# Side-chain replacements in a minibinder against a tetratricopeptide repeat protein

The surface covered by the binder ran across several helices and loops of a tetratricopeptide repeat protein from Actinomycetes. It combined nonpolar patches with asparagines, histidines and charged side chains. The binder was a three-helix miniprotein of 82 residues. Every structure and effect on binding reported here was a computational prediction, not an experimental measurement.

Target sequence: MLGKNDPHTLSLADNLASDLHMLGHYTAARDLNRDTLDRSRRVLGEDHPQTMALVINLAADLYGLGEYAAARDMHQEALDRSRRLLGDDHPETLRSATNLARDLRALSEHAAARNLDRDTLDRSRRVLGDNHPHTLTSARSLAEDLCALGEHAAAEALQHWIDSHGS

Starting binder sequence: MEFTPEERVELLRELDEKADRALEEVKKKDLSDPEQRREVLEAARRLVEEELRIVGPDDLYYGGIFAKVAEMVIEVRRARAQ

At the outset, binder helix 1 lay against target D19, M22 and L23, helix 2 against target E92, R95 and H132, and helix 3 against target P49, I56 and L86. The loop preceding helix 3 reached target N57, A60 and R102. Each step made replacements in the running best, which changed only when a variant was computed to improve on it.

## Step 1: A67Y

A67Y, in helix 3, was expected to give a weaker binder than the starting design. The tyrosine kept alanine's packing against target P49 and Q50 and added a hydrogen bond to target S11. However, binder Y61 lost its backbone hydrogen bond to target N99, suggesting that the larger ring disturbed the nearby loop.

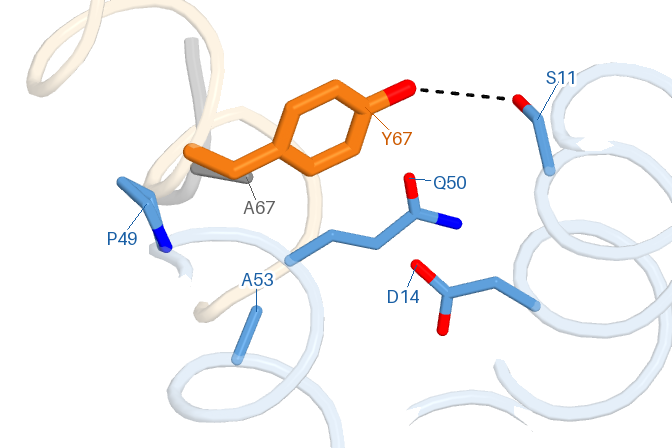
A67Y beside target S11, P49 and Q50, with the old side chain gray, the new one orange and target residues blue. The close-ups each come from a single predicted structure, whose polar contacts are dashed; the text counts only contacts that most of the models share.

## Step 2: E6M, F66D and R77E

Combining E6M, F66D and R77E weakened predicted binding. The variant could not be placed reliably on the target. Binder F66 had occupied a largely nonpolar patch including target M52, A53, I56 and L86, beside E92. Aspartate would plausibly suit that site poorly, although its effect was not separated from the others.

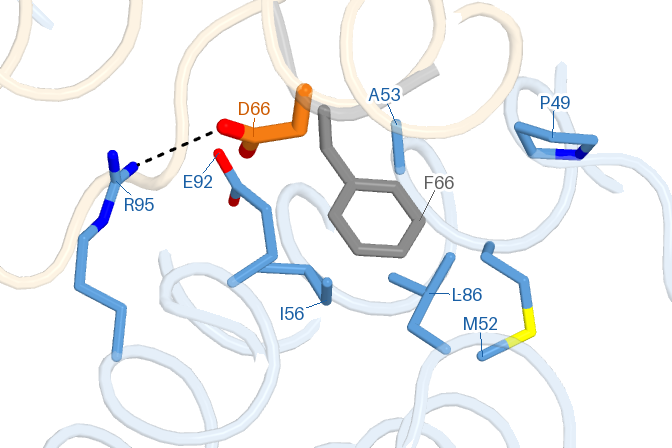
F66D among target M52, A53, I56, L86 and E92.

## Step 3: L60S, Y62F and A70Q

A much weaker binder was expected from L60S, Y62F and A70Q. No dependable arrangement emerged, leaving only the old contacts as clues. Serine shortened a side chain that had rested on target A60, Y63 and R102, phenylalanine lacked the hydroxyl for bonding to target N33, and glutamine added bulk beside target P49 and L86.

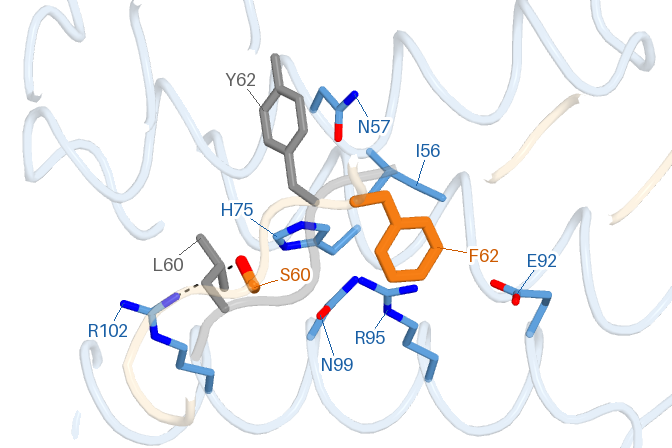
Y62F and L60S with target I56, N57, N99 and R102.

## Step 4: Y61E, F66A and A70S

With Y61E, F66A and A70S, predicted binding fell steeply. The geometry of this complex was uncertain. Binder Y61 had lain against target I56, R95 and N99, and binder F66 also covered I56, so removing both rings probably stripped away much of the central packing.

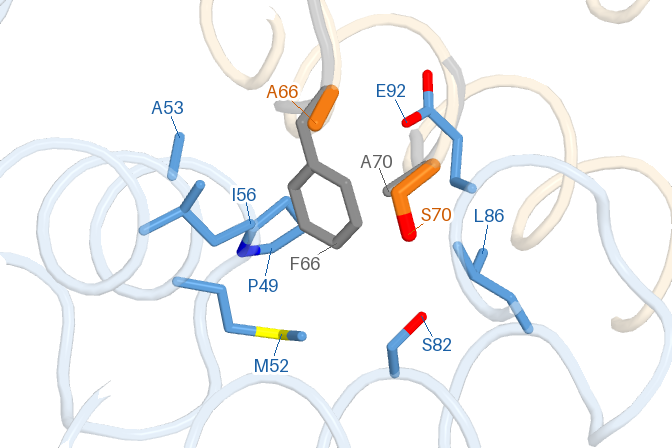
F66A and A70S, overlaid on the earlier design's pose, near target P49, M52, I56 and L86.

## Step 5: E51K

The charge reversal E51K, in helix 2, was expected to make a weaker binder. Glutamate had formed a salt bridge with target R95 despite lying near the acidic target E92. Lysine found no lasting partner, and the binder shifted. The attraction to R95 seems to have outweighed any repulsion from E92.

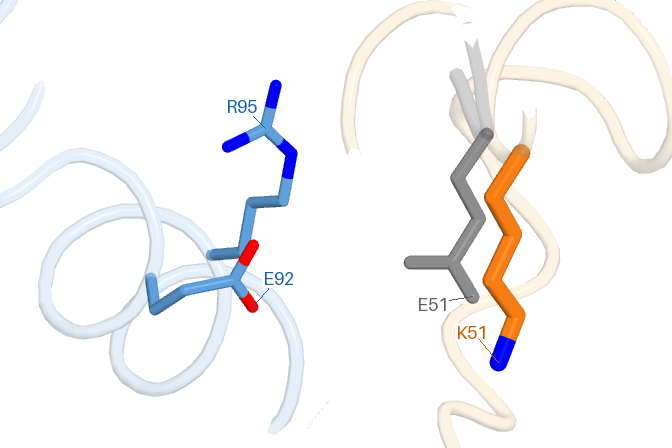
E51K beside target E92 and R95.

## Step 6: R77N

R77N, late in helix 3, was expected to yield a stronger binder and became the running best. Arginine had hydrogen-bonded to the backbone of target L85, which asparagine only grazed. Binder E49 gained contact with target P91, and binder R53 with target H132 and P133, while helix 1 lost packing. The benefit may have come from this redistribution, since the local contacts did not explain it.

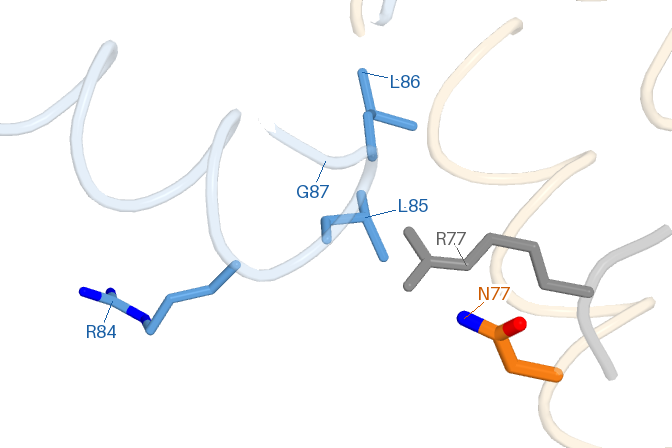
R77N beside target R84, L85, L86 and G87.

## Step 7: R45Y

Adding R45Y to the R77N design lowered its predicted affinity. In helix 2, the tyrosine retained arginine's contact with target P91 and also reached target V127, but binder E49 lost its packing on P91. The ring may have displaced a useful neighbor.

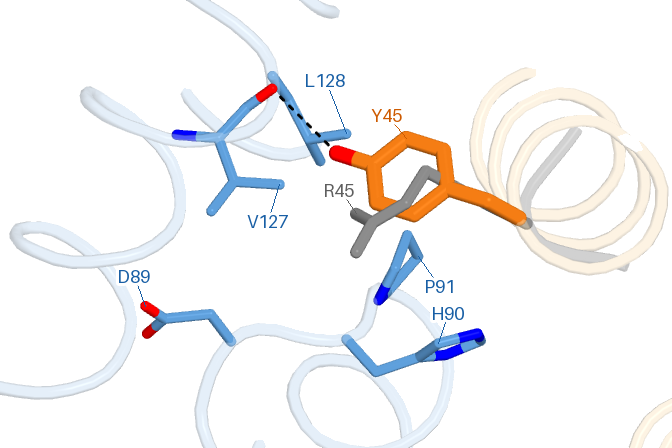
R45Y near target P91, V127 and L128.

## Step 8: L60Y

The loop variant L60Y was expected to bind more weakly than the running best. There, leucine had touched target H21, Y26 and Y63. Tyrosine kept Y63, reached target A60, H75 and R102, and hydrogen-bonded to target D103 and the N99 backbone. Packing lost elsewhere, at target P91 and L85, perhaps outweighed these gains.

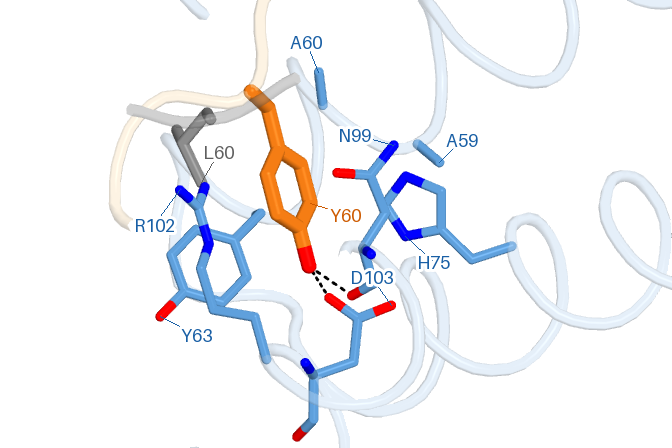
L60Y among target A60, Y63, H75, N99, R102 and D103.

## Step 9: V48F, A70V and N77R

Together, V48F, A70V and the reversion N77R made a far weaker binder in prediction. Each enlarged its local contacts, phenylalanine adding target R95 and both valine and arginine reaching target L86. Yet the binder moved, and its R45 and E49 left target P91. Valine may have been too bulky for the close approach to target P49.

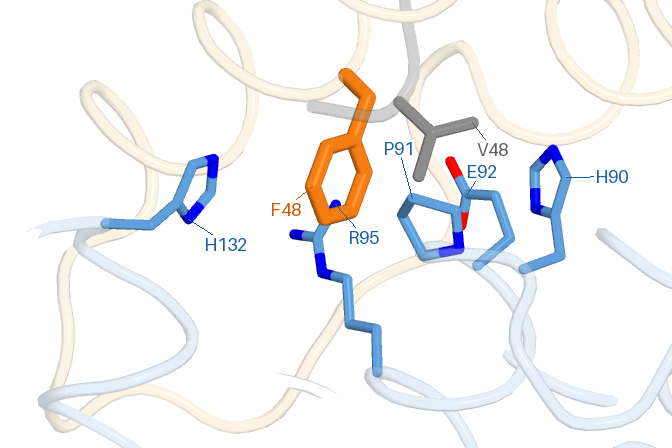
V48F beside target P91, E92 and R95.

## Step 10: E51Q, D58E and A70V

Expected binding dropped sharply with E51Q, D58E and A70V, and the binder's position was unresolved. Glutamine removed the charge that paired with target R95, while valine again added bulk at target P49. Binder D58 had lacked a consistent partner, making it a less obvious cause.

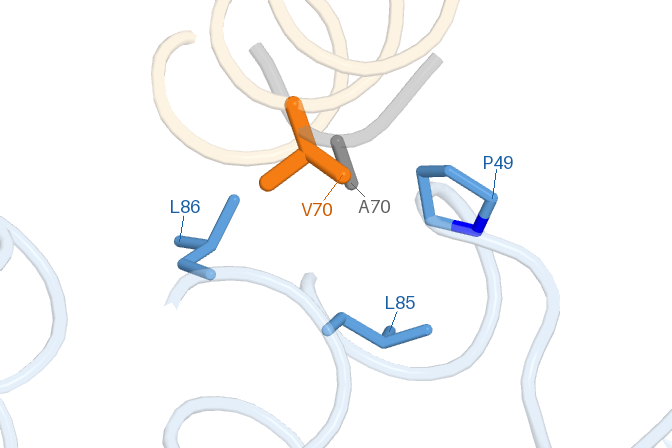
A70V near target P49, L85 and L86.

## Step 11: A44Q, V48F and N77R

The variant carrying A44Q, V48F and N77R was expected to be a stronger binder and took over as the running best. Glutamine hydrogen-bonded to target H90, where alanine had made no stable contact. Phenylalanine spread across target P91, E92 and R95, and arginine bonded to the backbone of target L85 and L86. Helix 1 also regained contacts.

Step 9 shared the same parent and two of these replacements. The contrast therefore pointed to a benefit from Q44, from retaining A70, or from both.

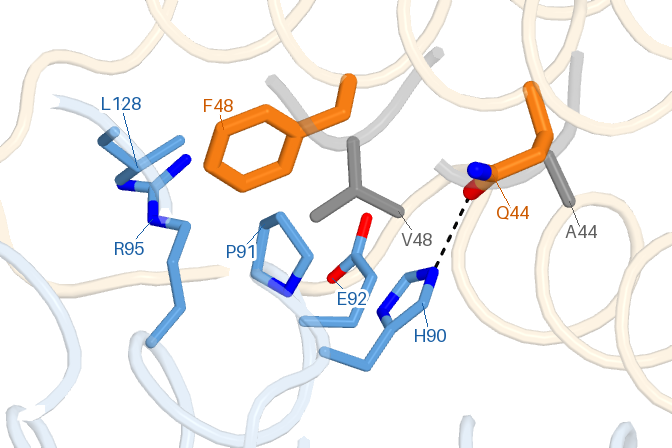
V48F and A44Q with target H90, P91, E92 and R95.

## Step 12: E49L, L52W and L60T

E49L, L52W and L60T were expected to leave a much weaker binder. Leucine could not preserve glutamate's hydrogen bond to target H132, and tryptophan lay on target P133 and H134 instead of R95. Threonine bonded to target R102 but gave up packing on target A60. Binder P57 and D58 also lost contacts, suggesting that the loop had been unsettled.

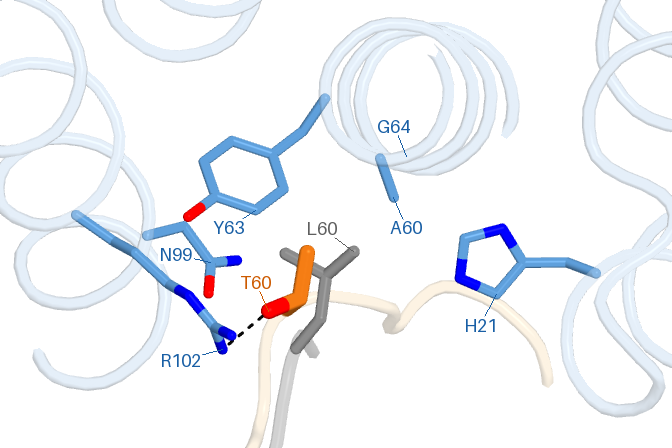
L60T near target A60, Y63 and R102.

## Step 13: V9I, Y62V and V69I

Predicted binding strengthened with V9I, Y62V and V69I, and all three were carried forward. The isoleucines behaved like the valines before them, I9 resting on target D19 and L23 and I69 skimming target H90 and E92. Binder V62 gave up tyrosine's site around target S18, H21 and N33, instead packing against target I56 and bonding through its backbone to target N57. A compact nonpolar side chain may have seated the loop better, though no variant isolated it.

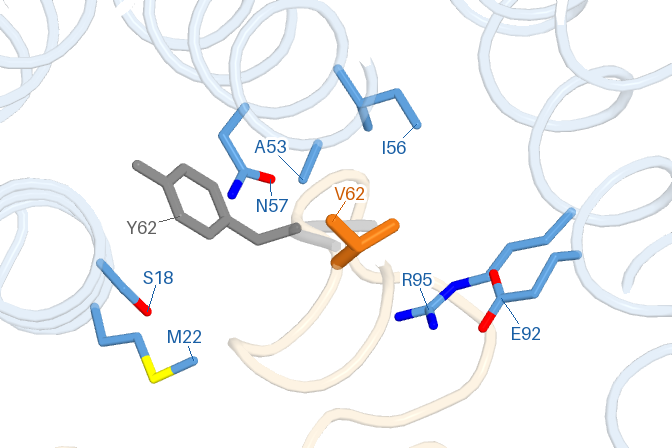
Y62V with target S18, M22, I56 and N57.

## Step 14: E2N, E17A and E49S

Introducing E2N, E17A and E49S gave a variant expected to be a weaker binder. Positions 2 and 17 had no persistent target contact before or after. Serine kept the hydrogen bond to target H132 but lost glutamate's packing against it. That loss, or the removal of three negative charges, could have been responsible.

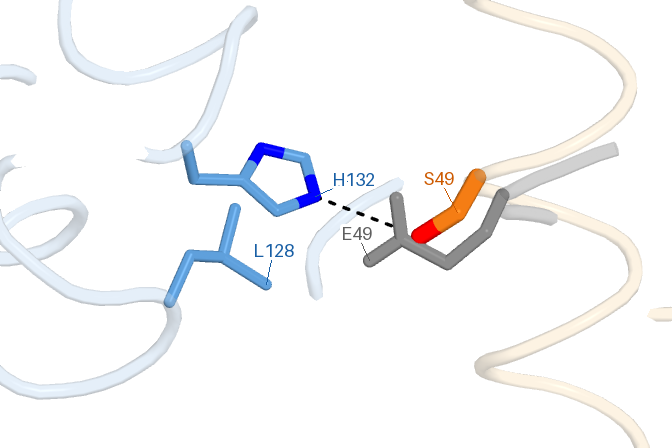
E49S beside target L128 and H132.

## Step 15: I9L, G56L and D59Y

For I9L, G56L and D59Y, the prediction was a far weaker binder. Binder L9 added target M22, L56 made only glancing contact, and Y59 engaged target R95, T98 and H134, whereas aspartate had merely brushed the surface. Meanwhile, binder L12, P57 and D58 lost contacts with target M22, P133 and T137, respectively. The loop's shape may have depended on glycine or aspartate, both common in turns.

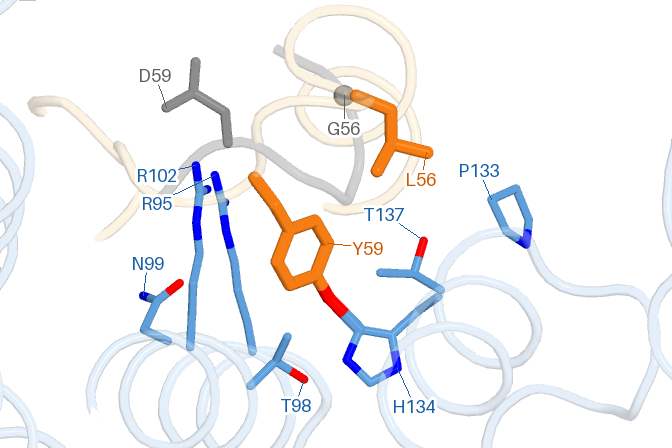
D59Y and G56L near target R95, T98, P133, H134 and T137.

## The resulting design: V9I, A44Q, V48F, Y62V and V69I

The overall best came from step 13 and was expected to be a much stronger binder than the start. Position 77 had returned to its original arginine.

Final binder sequence: MEFTPEERIELLRELDEKADRALEEVKKKDLSDPEQRREVLEAQRRLFEEELRIVGPDDLYVGGIFAKIAEMVIEVRRARAQ

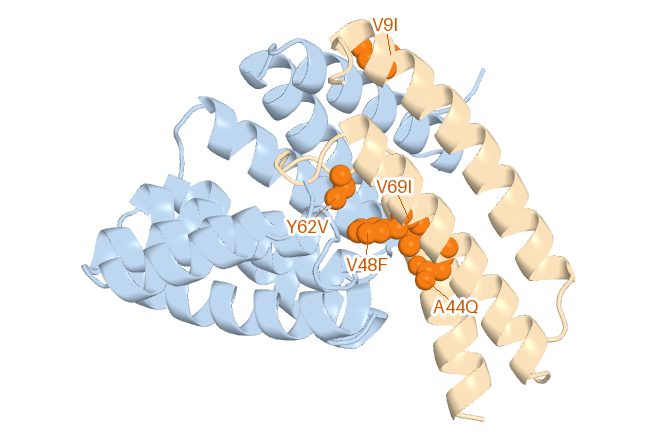
The final complex, with the target pale blue, the binder pale orange and side chains differing from the start as orange spheres.

The predictions favored a nonpolar center built from binder L60, Y61, V62 and F66. Leucine lay against target A60, Y63 and R102, while valine and phenylalanine shared target I56. Binder Y61 ended in the site first held by Y62, hydrogen-bonded to target N33. Small alanines at binder positions 67 and 70 suited the approach to target P49.

Around this center, the favored design placed aromatic F48 on target P91 and E92, and aliphatic I9 and L12 on target L23 and M22. Binder E51 and R13 formed salt bridges with target R95 and D19, and the long polar Q44 and E49 bonded to target H90 and H132.

The predictions disfavored lysine at binder position 51 and tyrosine at 45, 60 or 67, even though each tyrosine added contacts. Replacing binder G56, D59, Y61, F66 or A70 also appeared best avoided, although that evidence came only from combined replacements.